# Shaping a minibinder against a PRC-barrel domain protein

The target is a PRC-barrel domain containing protein from *Bradyrhizobium erythrophlei*: MSASSNGDKRGMNILRELHAAEQDLVGRTVVLTDGTAGTIDDVFLDDEHGLRISIRGHEGRWPISTVKHIES

The starting design is a helical minibinder of 89 residues: SNLEEELEEAILFSKEMQEKIIAFLRKKKRRFERELRRGESEYALREGPAITEGINGLLNSPKVSPELKKVMREVVEVYEKIVAAKAAQ

Folding the sequences together gives this model.
Amino acid sequence: MSASSNGDKRGMNILRELHAAEQDLVGRTVVLTDGTAGTIDDVFLDDEHGLRISIRGHEGRWPISTVKHIES
Amino acid sequence: SNLEEELEEAILFSKEMQEKIIAFLRKKKRRFERELRRGESEYALREGPAITEGINGLLNSPKVSPELKKVMREVVEVYEKIVAAKAAQ
């Protein structure tokens, strides 16, 4: 038995959020507010509990809030 | 309200949702297995912490199906092998 139902809800929400973000974002072309453009190749939960993305060929990890445009 | 929370929980642990999470974790397992075979760790070190945090909250939950628990344990096992292999370098 889980020690807390909130603990298992949190666990499932983490996995659900990662699954949904991956389904929605990976493989799409984006342009960031700084002008960087490319294809999203990964999504992450950062230590501060925010979604970040990586872009193919770039080393950065960008907050989702820096996405200016999303294409196909 | 109590009813809204109960409905949200039922949807969250529904068979449909657990099947989606099983498929998601199987994909992650395959990706981690590829890294383990190739002696690589970048993807697992990037993705694994959040995935294992989610899994750790669920392994003992009676709401989680045996199939999902099996996949969760397999993912953690491969992830831990990658971490151990990296630490040995």
């Amino acid at each position: 038995m889980s020690a807390s139902s909130n603990g298992d809800k949190r666990g499932m929400n983490i996995l659900r959020e990662l699954h949904a973000a991956e389904q929605d974002l990976v493989g799409r072309t984006v342009v960031l507010t700084d002008g960087t453009a490319g294809t999203i190749d990964d999504v992450f939960l950062d230590d501060e509990h925010g979604l970040r993305i990586s872009i193919r060929g770039h080393e950065g990890r960008w907050p989702i809030s820096t996405v200016k445009h999303i294409e196909s | 309200s109590n009813l809204e929370e109960e409905l949200e929980e039922a949807i969250l642990f529904s068979k449909e949702m657990q099947e989606k999470i099983i498929a998601f974790l199987r994909k992650k397992k395959r990706r981690f297995e590829r890294e383990l075979r190739r002696g690589e760790s970048e993807y697992a070190l990037r993705e694994g912490p959040a995935i294992t945090e989610g899994i750790n909250g669920l392994l003992n939950s009676p709401k989680v199906s045996p199939e999902l628990k099996k996949v969760m344990r397999e993912v953690v096992e491969v992830y831990e092998k990658i971490v151990a292999a990296k630490a040995a370098q």

The site has two parts. A helical stretch of the target presents Met12, Ile14, Leu15 and Leu18 among charged residues such as Asp8, Lys9, Arg16 and Glu22. Beside it, strands contribute Asp42, Val43, Phe44, Leu45 and His49, with Arg61 on a loop. The binder's first two helices lie against the helical stretch, while its third reaches both parts.

All structures and outcomes here are computed, and none has been checked by experiment. Each variant carries two mutations in the binder and is compared with the incumbent, the best design so far.

## 1. Positions 57 and 61

Tryptophan in place of Gly57, with arginine in place of Ser61, is predicted to be strongly deleterious. In the starting design, Gly57 grazes the target's Gly7 and Asp8, and Ser61 hydrogen-bonds to that aspartate. The variant has no reliable binding pose. Two large side chains may simply not fit where the chains approach so closely.

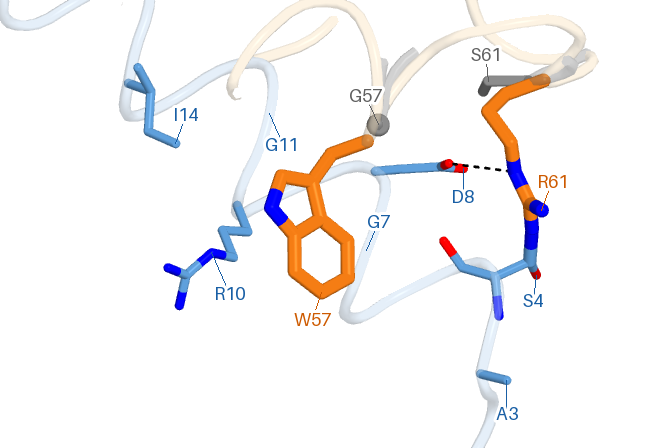
Tryptophan in place of Gly57 and arginine in place of Ser61 near target Gly7, Asp8 and Gly11, with old side chains gray, new ones orange and target residues blue. These views use one predicted model apiece and draw its polar contacts as dashes; the description keeps to bonds found in a majority of the models.

## 2. Positions 43 and 55

Phenylalanine in place of Tyr43 and valine in place of Ile55 make a much poorer predicted binder. Tyr43 rests against the target's Asp42, and Ile55 brushes its Leu15. The variant loses only a hydroxyl and a methylene, yet cannot be placed with confidence. These modest contacts do not explain so large an effect.

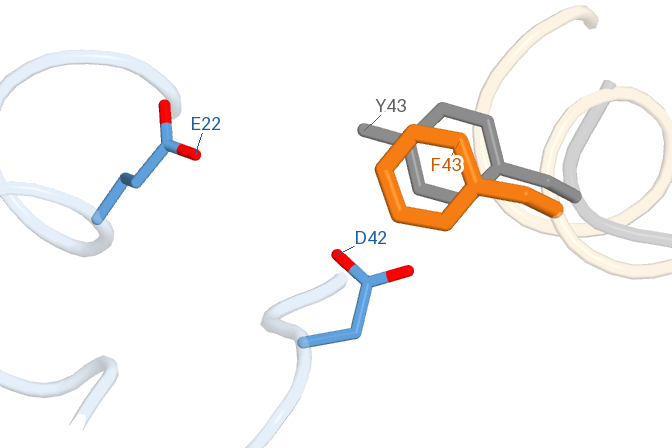
Phenylalanine in place of Tyr43, with target Glu22 and Asp42.

## 3. Positions 12 and 53

With lysine in place of Leu12 and isoleucine in place of Glu53, the predicted effect is deleterious. Leu12 lies against the target's Lys9, Met12 and Asn13. Lysine keeps the methionine contact and hydrogen-bonds to the asparagine, but brings a positive charge close to target Arg16. Isoleucine, meanwhile, gives up the glutamate's salt bridge to target Arg10. Both changes plausibly worsen the electrostatics.

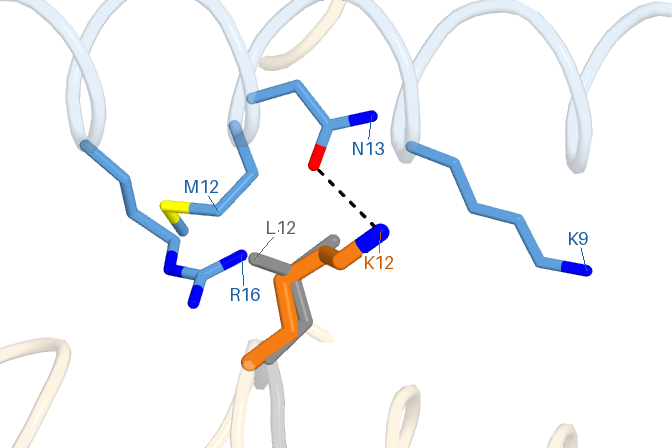
Lysine in place of Leu12, among target Lys9, Met12, Asn13 and Arg16.

## 4. Positions 47 and 50

Tryptophan in place of Glu47, with proline in place of Ala50, is predicted to be beneficial. Glu47 sits near a like charge, the target's Asp42. Tryptophan removes that pairing, covers target Leu18, Val43 and Leu45, and hydrogen-bonds to the Val43 backbone. Proline keeps the alanine's contact with target Leu45 and adds Leu18.

The binder's Arg31 also takes over from its Arg46 in the salt bridge to target Asp42. Less repulsion and more buried hydrophobic surface probably both help. This variant becomes the incumbent.

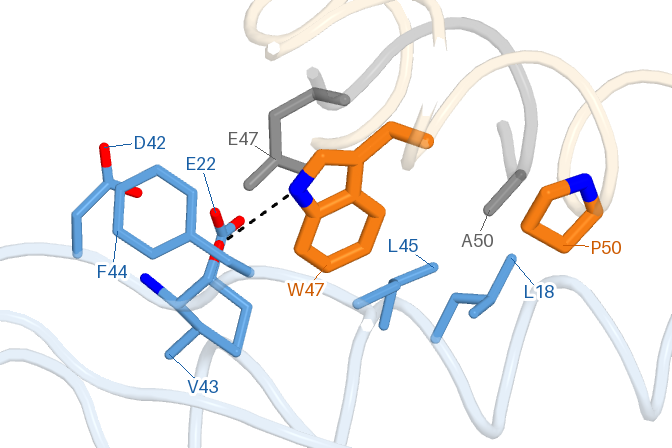
Tryptophan in place of Glu47 and proline in place of Ala50, with target Leu18, Asp42, Val43 and Leu45.

## 5. Positions 24 and 62

Valine in place of Phe24 and isoleucine in place of Pro62 give a far poorer predicted binder. No dependable pose emerges. The Phe24 ring lies across the target's Leu18 and His19, which valine is probably too short to cover. Pro62 makes no lasting target contact, but may help shape its loop.

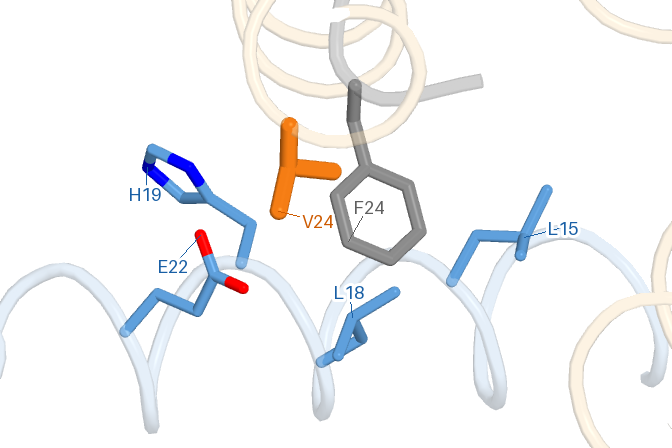
Valine in place of Phe24, beside target Leu15, Leu18, His19 and Glu22.

## 6. Positions 31 and 47

Asparagine in place of Arg31, with arginine in place of Trp47, is predicted to be deleterious. At position 31, the salt bridge to target Asp42 becomes a hydrogen bond. Arg47 pairs with target Glu22, but the binder's Lys27 loses its own bridge to that residue, and the tryptophan's packing and backbone hydrogen bond disappear. The new ion pair seems a poor exchange.

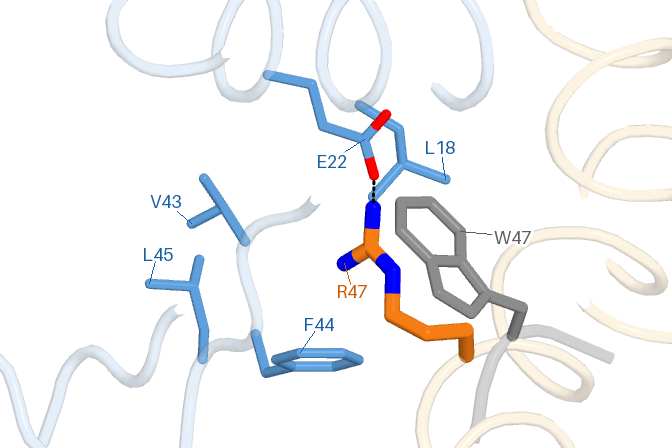
Arginine in place of Trp47, with target Leu18, Glu22, Val43 and Leu45.

## 7. Positions 42 and 46

Tyrosine in place of Glu42 and isoleucine in place of Arg46 yield a poorer predicted binder. Glu42 forms a salt bridge with the target's Arg61, whereas tyrosine only leans on Arg61 and Phe44. Isoleucine keeps the arginine's contact with target Leu45 and adds Phe44. Extra packing at this edge apparently does not repay the loss of the charged groups.

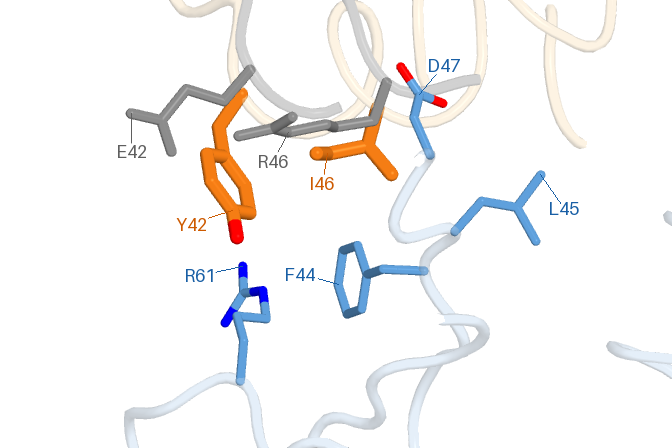
Isoleucine in place of Arg46 and tyrosine in place of Glu42, near target Phe44, Leu45 and Arg61.

## 8. Positions 13 and 43

The variant with leucine in place of Phe13 and tryptophan in place of Tyr43 is a poorer predicted binder. Phe13 spans the target's Asp8, Lys9 and Met12, and leucine no longer reaches the lysine. Tryptophan touches target Phe44, as the tyrosine does in the incumbent. The binder's Ser61 and Lys63 also lose contacts with target Asp8, suggesting that this end of the interface loosens.

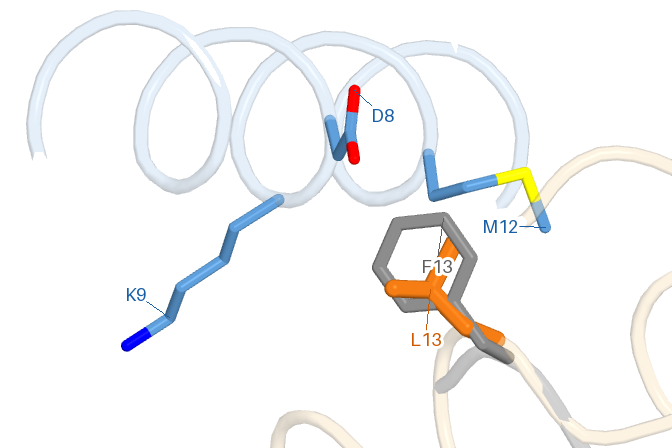
Leucine in place of Phe13, against target Asp8, Lys9 and Met12.

## 9. Positions 47 and 54

Leucine in place of Trp47, together with leucine in place of Gly54, is predicted to be highly deleterious. The binder adopts a different pose. Leu47 sits against the target's acidic Asp47 and Glu48, away from the tryptophan's hydrophobic patch, and its side chain cannot donate a hydrogen bond. Gly54 skims target Gly11, Ile14 and Leu15, while Leu54 meets only Ile14. Lost anchoring at 47 or crowding at 54 could drive the shift.

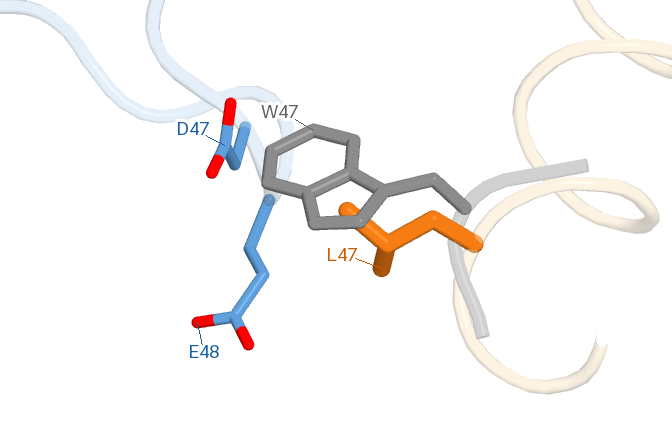
Leucine in place of Trp47 near target Asp47 and Glu48, with the old binder laid onto the new pose.

## 10. Positions 47 and 54

Glutamine in place of Trp47 and valine in place of Gly54 make a better predicted binder. Glutamine gives up the tryptophan's broad packing, but touches target Phe44 and hydrogen-bonds to the backbone of target Leu45. Valine nestles among the target's Gly11, Ile14, Leu15 and His49, and the backbone of the binder's Pro50 gains a hydrogen bond to that histidine.

A likely reading is that valine fills the space left by glycine, while glutamine preserves an uncharged link to the strand. Both mutations enter the incumbent.

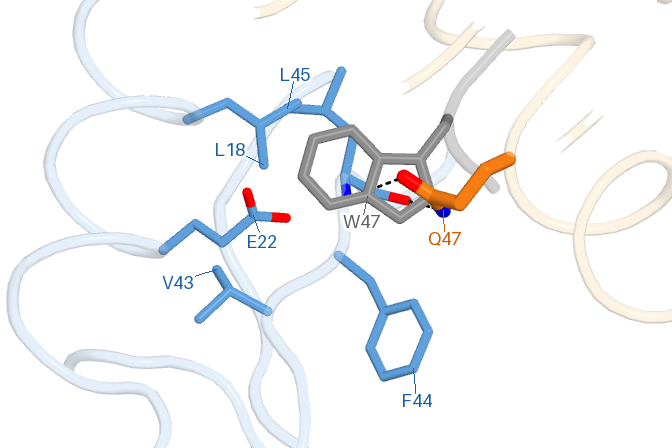
Glutamine in place of Trp47, with target Leu18, Val43, Phe44 and Leu45.

## 11. Positions 24 and 54

Glutamine in place of Phe24, with tryptophan in place of Val54, is predicted to be severely deleterious. Glutamine still meets target Leu18 and His19, though with a polar amide instead of a ring. Tryptophan keeps target Gly11 and Ile14, but trades Leu15 and His49 for Arg10. The hydrogen bonds from binder Gln47 and Pro50 are lost too, as though the bulky indole were levering the third helix away.

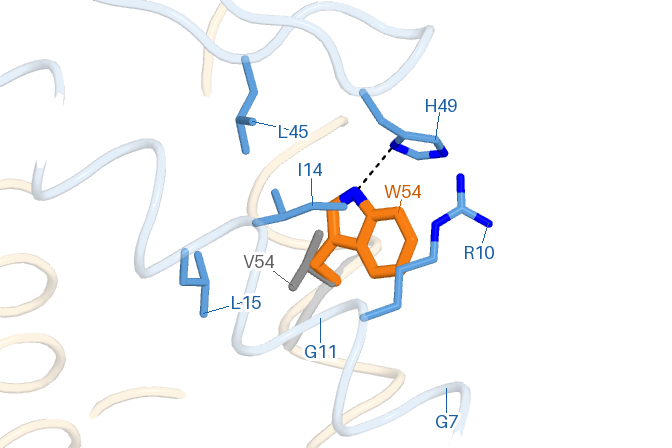
Tryptophan in place of Val54, among target Arg10, Gly11, Ile14, Leu15 and His49.

## 12. Positions 42 and 58

Aspartate in place of Glu42 and glutamine in place of Leu58 produce a much poorer predicted binder, with no trustworthy pose. Glu42 has no persistent target contact in this incumbent, whereas Leu58 fits against the target's Asp8, Gly11 and Met12. Putting an amide into that snug, largely nonpolar spot is the likelier cause.

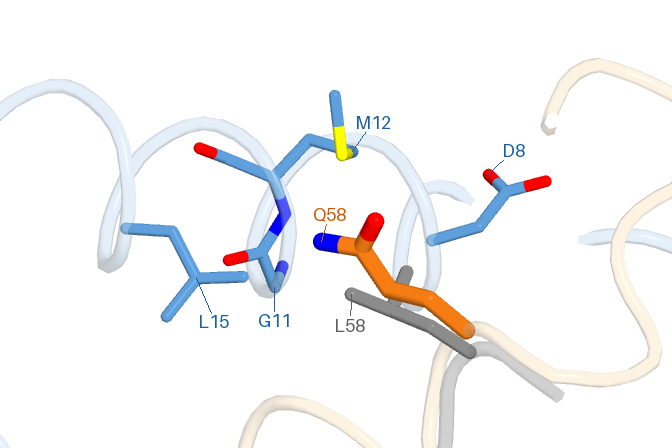
Glutamine in place of Leu58 near target Asp8, Gly11 and Met12, with the variant laid onto the earlier design's pose.

## 13. Positions 50 and 51

Alanine in place of Pro50, with valine in place of Ile51, is predicted to be beneficial. The restored alanine keeps the contact with target Leu45 but lacks the backbone hydrogen bond to His49. Ile51 presses on target Leu18, while valine only brushes Leu18 and Leu45.

The binder's Tyr43, Arg46 and Gln47 now gather around target Asp42, and its Arg31 lets go. The local contacts alone do not explain the gain; removing a proline and trimming its neighbor may let the helix settle. This variant is the new incumbent.

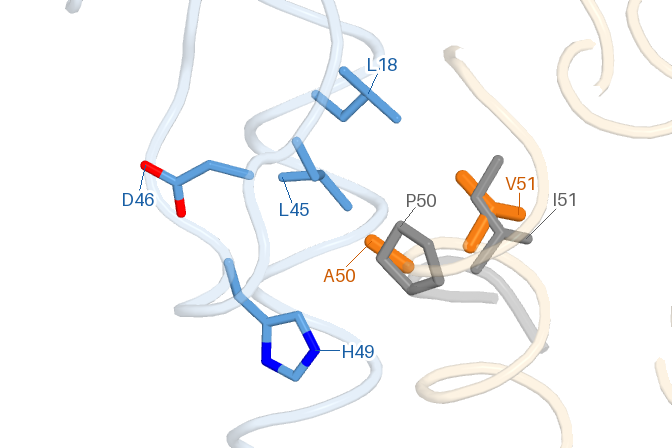
Alanine in place of Pro50 and valine in place of Ile51, with target Leu18, Leu45 and His49.

## 14. Positions 51 and 72

For glutamate in place of Val51 and valine in place of Met72, the prediction is strongly deleterious. Val51 lightly contacts the target's Leu18 and Leu45, and Met72 its Met12 and Leu15. The variant finds no convincing pose. A carboxylate between leucines would be costly to bury, and shortening the methionine could disturb the binder's own packing.

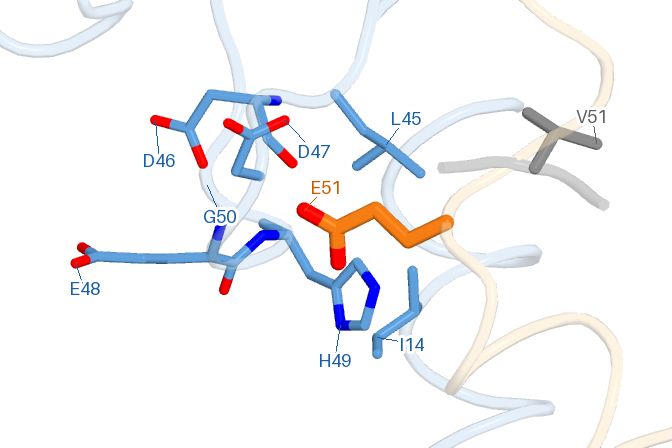
Glutamate in place of Val51 near target Leu45, Asp46 and His49, with the variant laid onto the earlier design's pose.

## 15. Positions 5 and 51

Leucine in place of Glu5 and alanine in place of Val51 also give a far poorer predicted binder. Its placement is again uncertain. Glu5 only grazes the target's Lys9, and Val51 is a light contact too, so the interface offers little explanation. Alanine may leave a cavity beside target Leu18 and Leu45.

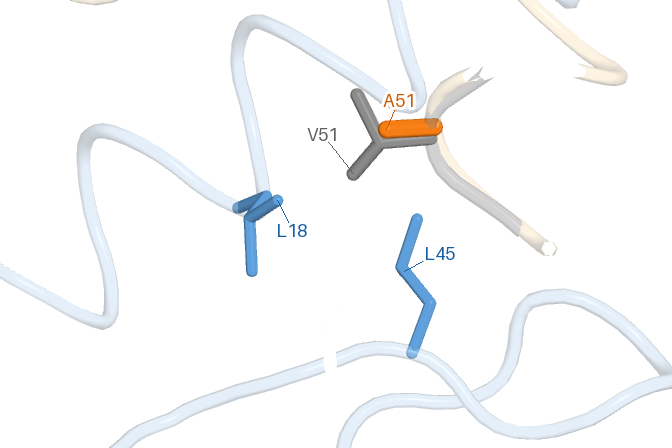
Alanine in place of Val51 beside target Leu18 and Leu45, with the variant laid onto the earlier design's pose.

## 16. Positions 46 and 53

Phenylalanine in place of Arg46, with threonine in place of Glu53, is predicted to be deleterious. The ring lies on target Phe44 and Arg61 but cannot replace the arginine's salt bridge to target Asp42, to which binder Gln47 also loses its hydrogen bond. Threonine drops the glutamate's hydrogen bond to target His49. New salt bridges from binder Arg31 and Glu42 apparently fail to compensate.

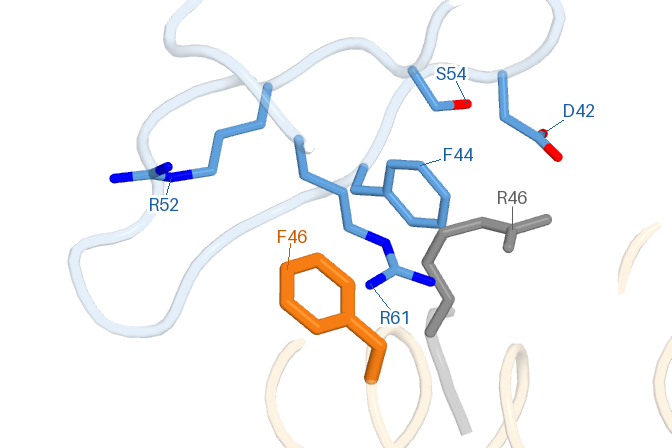
Phenylalanine in place of Arg46, with target Asp42, Phe44 and Arg61.

## The final design

The best design overall is variant 13: SNLEEELEEAILFSKEMQEKIIAFLRKKKRRFERELRRGESEYALRQGPAVTEVINGLLNSPKVSPELKKVMREVVEVYEKIVAAKAAQ

It is a far better predicted binder than the start, with a confidently modelled interface. Three differences remain, all on the third helix: glutamine in place of Glu47, valine in place of Ile51 and valine in place of Gly54.

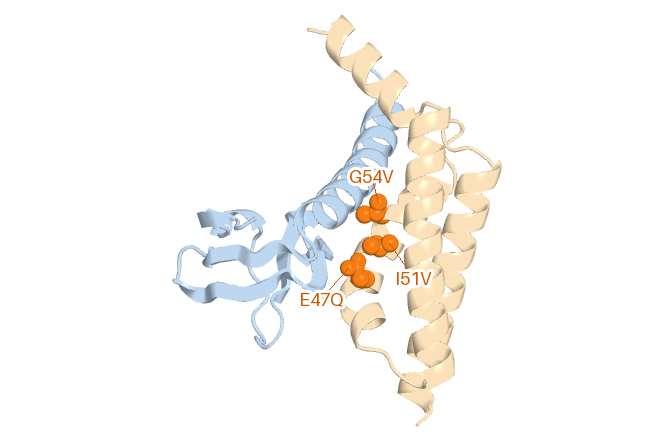
The final complex, with the target pale blue, the binder pale orange and side chains that differ from the start as orange spheres.

## What this target wants

Because the mutations come in pairs, preferences at single positions are inferences. Along the target's helical stretch, the predictions favor a hydrophobic face built from the binder's Leu12, Phe13, Met17, Ile21, Phe24 and Leu58. Valine suits binder position 54, against target Gly11, Ile14 and Leu15, where variants with leucine or tryptophan fare much worse. Position 51 appears to need a medium-sized aliphatic side chain, with alanine sufficient at 50.

At the target's strand, the predictions favor an uncharged hydrogen-bond donor at binder position 47. The final glutamine there bonds to target Asp42 and the Val43 backbone, flanked by the binder's Tyr43 and Arg46. Polar contacts complete the rim: binder Lys28 with target Glu22, binder Glu53 with target His49, and binder Ser61 with target Asp8.

The predictions argue against like charges beside target Arg16 or Asp42, polar groups at binder positions 24, 51 and 58, bulk at 57 and 61, and trading the rim's charged side chains for hydrophobic ones.